# A nanobody against a TIGR03067 domain protein

The target was a TIGR03067 domain-containing protein from Alphaproteobacteria, and the sequence used may represent a single domain of it. The site was a face of β-strands, bordered by acidic loops and a helical segment.

Target sequence: MERLGRDAPLPEEMQGRWIDVEDPASELIIQGGEVTCFEQSVAYDYKVVNTDDGALTVSLKIDDQAKEDTFQRSNITELVITPDGDFHAYNVRFASQFERAESQPNGG

Starting nanobody (VHH): EVQLVESGGGLVQPGRSLTLSCAASGFSYRVIIMGWYRQAPGKQRELVAAIMSQNAYYADSVKGRFTISRDNAKNSIYLQMNSLRPEDTALYYCAATEAGSNEDYWGQGTQVTVSS

Predicted structure:
């Protein structure tokens, strides 16, 4: 379990462009520490990287507890690569599986 | 076969504490979200608290009083309920979301009754 600041990159395995397997219009872009979903950057303060039973997980976190409800309902806040290599991103309201876009214009 | 087994409900006086437990088993894929919902008579089921990898969510009505936690070794989650109020009286359900199937699974519920 490792706490990283906002500017530190997410794990290399997560870098790049991703498309929701059930909704091709839903795009997730990870570049360094920036996470962009549906053309909007997730506003977060730090992240926690963990390996849990072979899964690589990243939790996006904020410092301001008064904004926690809106943050967790309105943004992807959790990202996981399972031991089988599948990429999932989710929050308290929804969960989606993503696959890499046809090309990787930026391998991160 | 997927099973969620709740325990820890009961009758308590206002201001007291209870700990609910939920043991999970039988999943084919990683469980990415686990949480507690509650339903009071005549009301709709509501999300009380949820836990993910390193994030936890709480409904406004329970913030500061309830704490959700996870024990990966026991494949279990817990809800520590402090400063209980009569308004917390409800049937509490454990729920889980499985990554591969995106299916939601529910326990049978455990009753919490807070009464003078």
């Amino acid at each position: 379990m490792e706490r990283l600041g906002r500017d530190a990159p997410l794990p290399e395995e997560m870098q790049g462009r991703w498309i929701d397997v059930e909704d091709p219009a839903s795009e997730l872009i990870i570049q360094g520490g920036e996470v962009t979903c549906f053309e909007q950057s997730v506003a977060y303060d730090y992240k926690v990287v963990n390996t849990d039973d072979g899964a690589l997980t990243v939790s996006l976190k904020i410092d301001d507890q008064a904004k926690e409800d809106t943050f967790q309902r309105s943004n992807i806040t959790e990202l996981v690569i399972t031991p089988d290599g599948d990429f999932h991103a989710y929050n308290v309201r929804f969960a989606s599986q993503f696959e890499r876009a046809e090309s990787q214009p930026n391998g991160g | 076969e997927v099973q969620l087994v709740e325990s820890g409900g009961g009758l308590v006086q206002p201001g007291r504490s209870l700990t609910l437990s939920c043991a999970a088993s039988g999943f084919s894929y990683r469980v990415i979200i686990m949480g507690w919902y509650r339903q009071a008579p005549g009301k709709q089921r509501e999300l009380v608290a949820a836990i993910m990898s390193q994030n936890a969510y709480y409904a406004d009505s329970v913030k500061g009083r309830f704490t959700i936690s996870r024990d990966n070794a026991k494949n279990s989650i817990y809800l520590q309920m402090n400063s209980l109020r009569p308004e917390d009286t409800a049937l509490y359900y454990c729920a889980a979301t499985e990554a591969g199937s995106n299916e939601d699974y529910w326990g049978q519920g455990t009753q919490v009754t807070v009464s003078s």

All structures and binding outcomes described here were produced by computation, and none was measured. Residues are numbered sequentially along each chain, without an antibody numbering scheme.

In the starting model, the binder's CDR2 reached from the strands to the helical segment, CDR1 met target D52, A55 and Y90, and CDR3 rested against target H88. Each candidate was made from, and compared with, the best design at that point, called the parent. Mutations always refer to the binder.

## The patch around target Y90 and its borders

The combination of I32K, M52L and S53G was predicted to be strongly harmful. In the parent, binder I32 and M52 lay against target Y90, and S53 hydrogen-bonded to target T57. The candidate could not be placed reliably, but a charge on a nonpolar patch and the loss of a hydroxyl were both plausible costs.

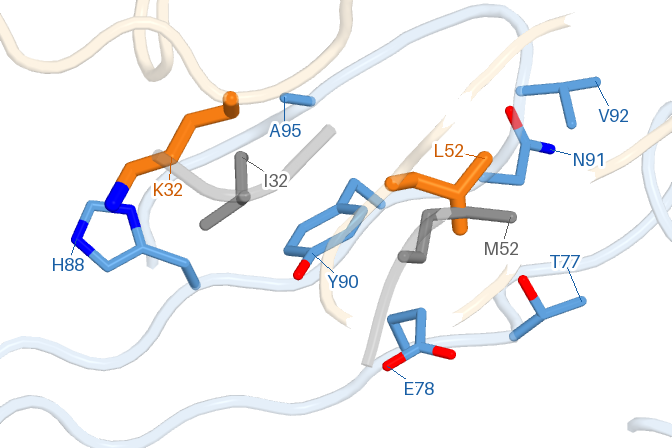
M52L and I32K near target E78, Y90 and V92, with old side chains in gray, new ones in orange and target residues in blue. Each close-up shows one of several predicted models, with close polar atoms joined by dashes; the description keeps to bonds found in a majority of the models.

M52Y with Y57I was predicted to be harmful. Binder Y57 had hydrogen-bonded to target D69 and R73 while lying against Q72 and V92. Isoleucine cannot make those bonds, and a rigid ring may have fitted poorly where the flexible methionine had been, although no dependable structure emerged to confirm either idea.

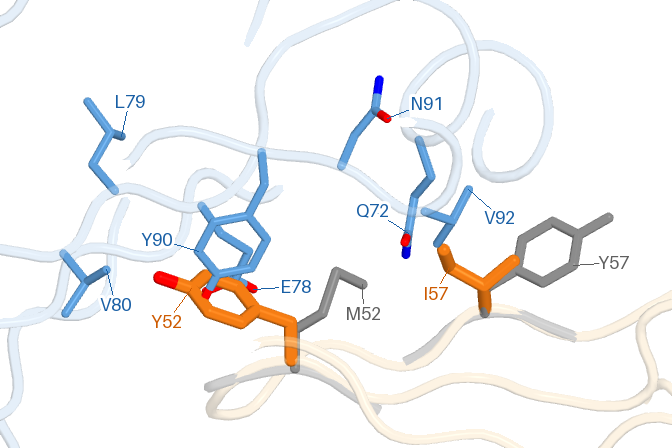
Y57I and M52Y, overlaid on the parent's pose, near target Q72, E78, Y90 and V92.

For M52L with A99L, the prediction was also harmful. Binder L52 kept methionine's contacts with target E78, N91 and V92 but lost Y90, while the larger side chain at 99 met target V80 instead of H88. Binder S53 switched its hydrogen bond from target T57 to E78, and Q54 lost its hold on target S59. New contacts, including a salt bridge from binder K63 to target D69, apparently did not compensate.

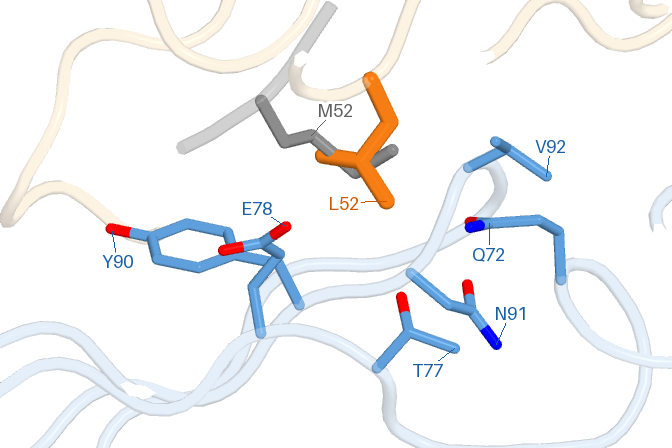
M52L among target E78, Y90, N91 and V92.

Pairing I33Y with Y57S was predicted to be very harmful. Binder I33 had rested on target Y90, where tyrosine may have been too bulky, and serine was probably too short to replace Y57 against the helix. The binding geometry remained uncertain.

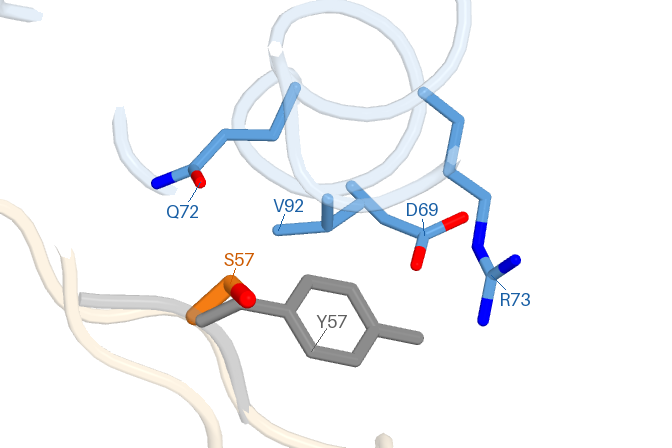
Y57S, overlaid on the parent's pose, beside target D69, Q72, R73 and V92.

R30N and A50F together had a strongly harmful predicted effect. Asparagine removed the charge behind the salt bridge from binder R30 to target D52, and phenylalanine added a large ring where A50 had only grazed target V92. No trustworthy pose was obtained, and either change could have been responsible.

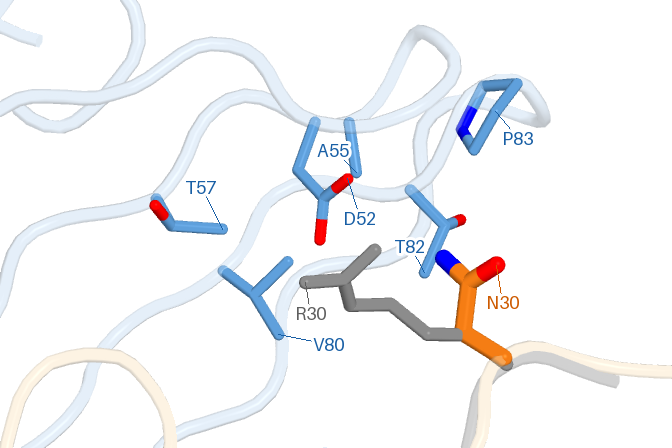
R30N, overlaid on the parent's pose, near target D52, A55 and T57.

## CDR2 around target E78

The candidate carrying M52Q and S53R was predicted to be very harmful to binding. Glutamine put a polar amide where methionine had touched target Y90 and V92, and arginine replaced the small serine bonded to target T57. The complex was poorly defined, and the two effects could not be separated.

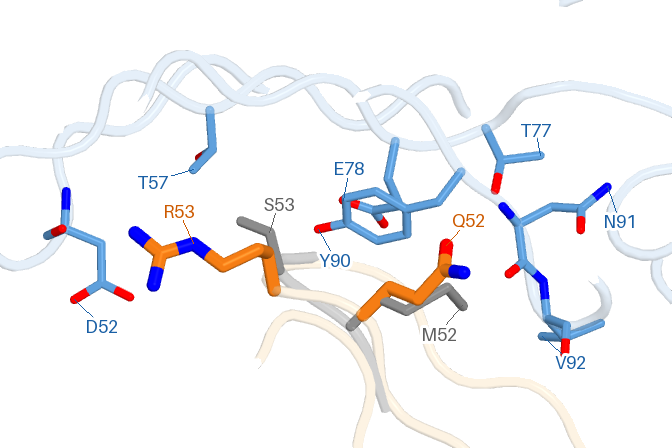
S53R and M52Q, overlaid on the parent's pose, near target T57, E78, Y90 and V92.

M52Y with N55Q was likewise predicted to be strongly harmful. Binder N55 had hydrogen-bonded to target K61 and E78 and to the backbone of target L60 and T77. Glutamine's extra methylene may have pushed the amide out of register, adding to any crowding from tyrosine, but there was no reliable model to inspect.

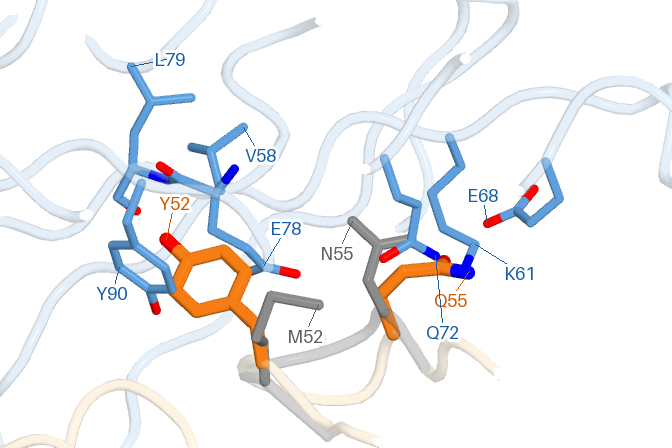
M52Y and N55Q, overlaid on the parent's pose, near target K61, E78 and Y90.

Together, Q54L, N55P and G100S were predicted to be severely harmful. The backbone of binder Q54 had bonded to target S59 and K61, whereas G100 only brushed target H88. Proline lacks both asparagine's amide and a backbone NH, so it may have disrupted this turn, though the candidate's pose was unresolved.

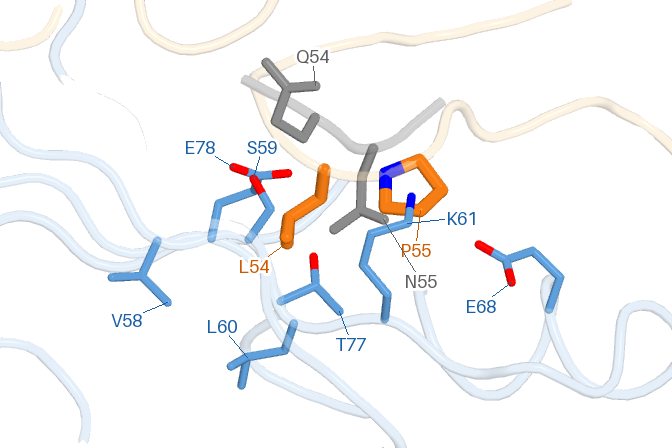
N55P and Q54L, overlaid on the parent's pose, beside target S59, K61 and E78.

A very harmful outcome was also predicted for R30P, N55S and A99F. These removed the arginine paired with target D52, shortened the side chain bonded to target K61 and E78, and added bulk beside target H88. No clear binding mode remained.

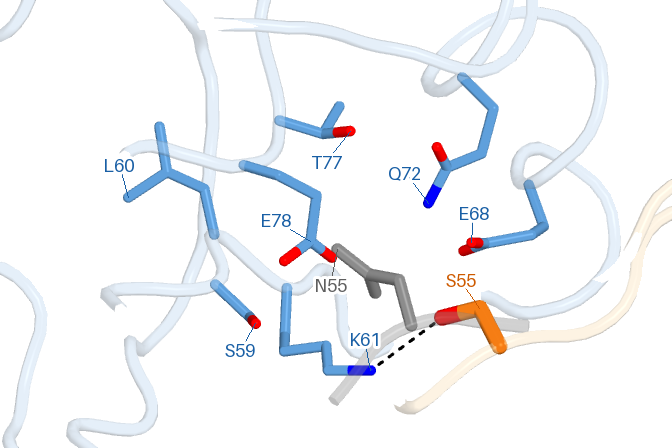
N55S near target L60, K61, T77 and E78.

S53T, N55G and A56D were predicted to be strongly harmful as a set. Glycine gave up the side-chain bonds of binder N55, threonine added a branch beside target T57, and aspartate introduced charge where the A56 backbone had bonded to target Q72. Lacking a firm pose, each of these remained only a possible cause.

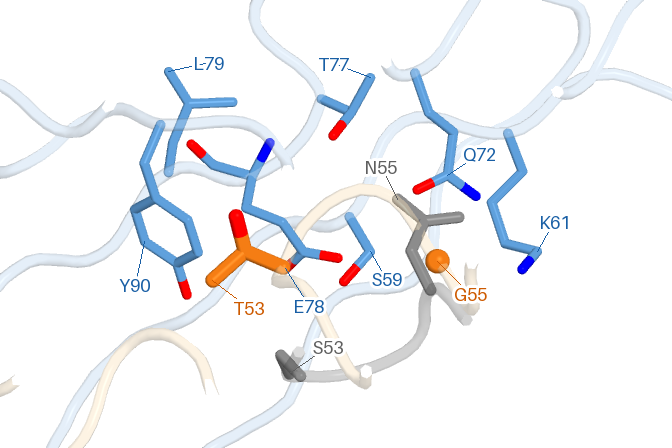
N55G and S53T, overlaid on the parent's pose, near target S59, K61, Q72 and E78.

## The helical edge

Y57H with A99F was predicted to be very harmful. Histidine might not have spanned target D69 and R73 as tyrosine did, and phenylalanine might have crowded target H88. The model was too uncertain to distinguish these explanations.

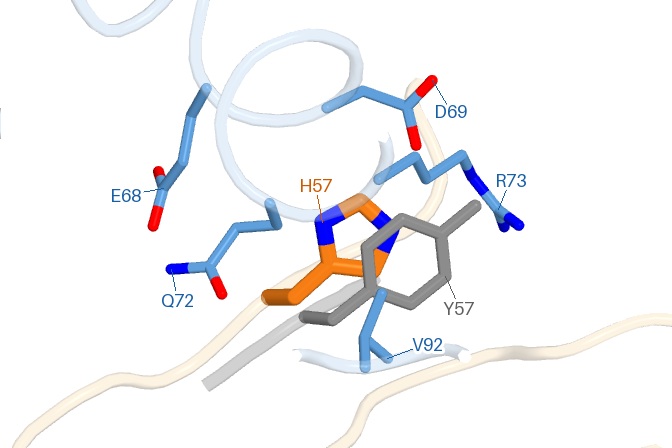
Y57H beside target D69, Q72, R73 and V92.

For I33G, Y57F and G100N, the predicted effect was again severely harmful. Phenylalanine kept the ring of binder Y57 but lacked the hydroxyl for bonding to target D69 and R73. Glycine removed a side chain from target Y90, and asparagine added one near H88. The candidate had no convincing placement.

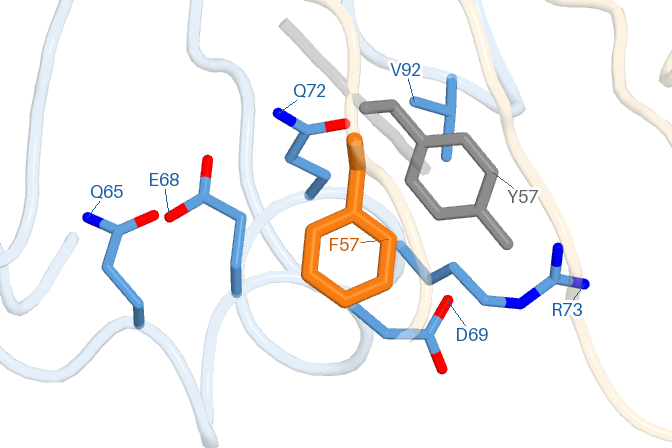
Y57F beside target D69, Q72, R73 and V92.

## The CDR2 turn and the strand face

S53R, Q54L and N55D were together predicted to be strongly helpful, and this candidate became the parent. Binder R53 kept the hydrogen bond to target T57, reached the backbone of target D52 and lay against V80. Binder L54 covered target N50 and T57 as well as the V48 and S59 that glutamine had touched, and the backbones of both new residues bonded to target E78. Binder D55 exchanged the asparagine network for a salt bridge to target K61 and a hydrogen bond to Q72. Elsewhere, binder Y29 gained a bond to target D84, and binder D60 engaged target D69.

S53R and Q54L had each appeared in a rejected candidate, so their value probably depended on the accompanying mutations. None of the three could be credited alone.

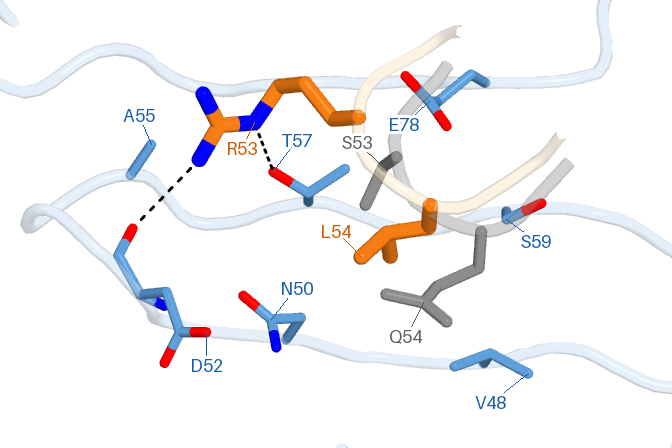
Q54L and S53R against target V48, N50, D52, T57, S59 and E78.

On the new parent, R53G with L54E was predicted to be very harmful. Neither position kept a stable contact with the target, and the binder shifted, losing its bonds to target D84 and Q72 while its R30 moved onto target N50. Glycine offered no side chain for packing, and glutamate was probably unwelcome near target D52 and E78.

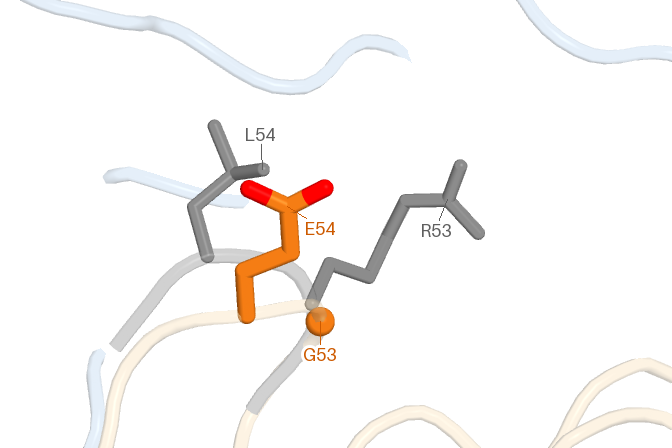
L54E and R53G, with the parent overlaid on the new pose and no target residue close enough to be drawn.

D55S, Y57H and N102D were predicted to be harmful. Binder S55 lost the salt bridge to target K61, and H57 retained target D69 and V92 but not Q72 or R73. Binder N102 had hydrogen-bonded to target E22, whereas aspartate set a like charge beside it, presumably adding repulsion.

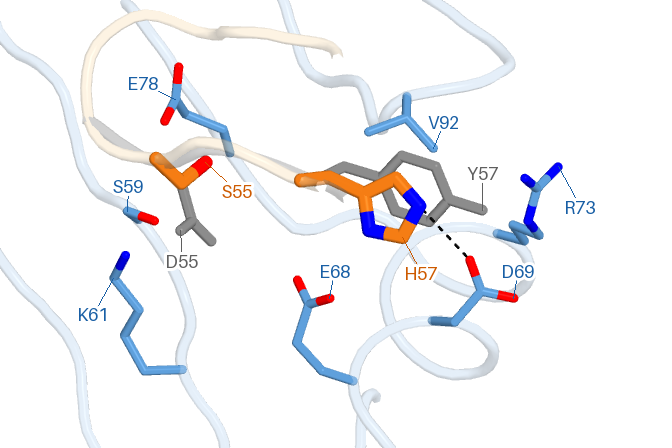
Y57H and D55S near target K61, D69, R73 and V92.

## The flanking loops

I33V with S101R was predicted to be helpful, and both mutations were carried forward. Binder V33 rested on target Y90 as isoleucine had, and position 101 made no persistent contact before or after. The contacts therefore did not explain the gain, although added positive charge may have suited this acidic target.

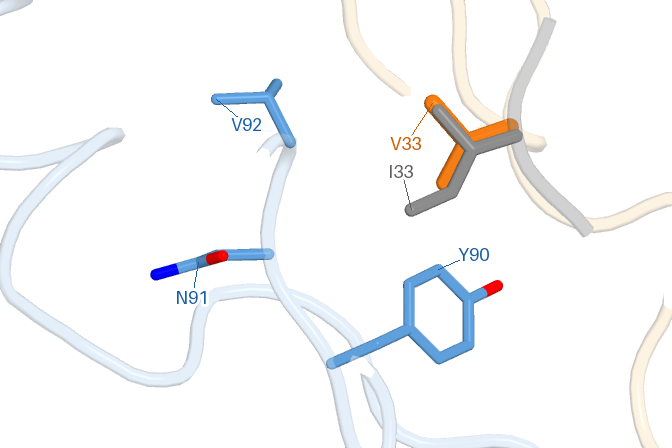
I33V beside target Y90, N91 and V92.

R30K with R53H had a strongly harmful predicted effect. In this parent, binder R30 formed salt bridges with target D84 and D86, and lysine lost both despite its equal charge, merely skimming target Q97. Binder H53 still touched target T57 and kept the backbone bond to E78, but lost the hydrogen bond to T57 and the contact with V80. Arginine's reach and broad guanidinium group may have mattered at either position.

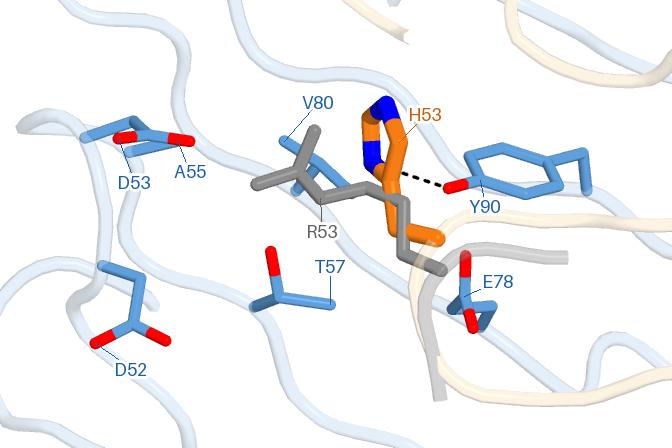
R53H near target D52, T57, E78 and V80.

## What the target favored

The best design carried I33V, S53R, Q54L, N55D and S101R. It was predicted to bind far better than the starting nanobody, with a confidently modelled interface.

Final sequence: EVQLVESGGGLVQPGRSLTLSCAASGFSYRVIVMGWYRQAPGKQRELVAAIMRLDAYYADSVKGRFTISRDNAKNSIYLQMNSLRPEDTALYYCAATEAGRNEDYWGQGTQVTVSS

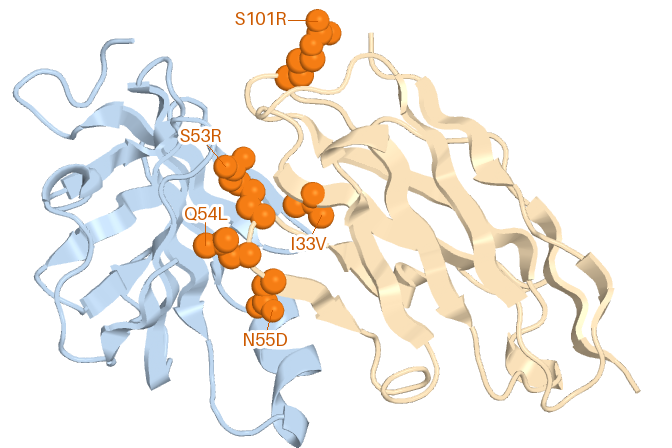
The whole final complex, with the target in pale blue, the binder in pale orange and side chains that differ from the start as orange spheres.

The predictions favored an interface carried by the binder's CDR2: arginine at 53 to reach target T57 and V80, a nonpolar leucine at 54 over target V48 and its neighbors, and aspartate at 55 opposite target K61. They also favored keeping tyrosine at 57, whose ring and hydroxyl both engaged the helix, and flexible methionine at 52 against target Y90 and V92. Around this core, the preferred binder had aliphatic side chains at 32 and 33 on target Y90, arginine at 30 facing target D84 and D86, and small residues at 50 and 99.

The predictions went against candidates that replaced binder M52 or Y57, shortened the arginines at 30 or 53, enlarged A50 or A99, or placed acids at 54 or 102. Negative charge appeared to suit this acidic surface where it met a positive partner, as at 55. Because every candidate combined mutations, these preferences for individual positions remained inferences.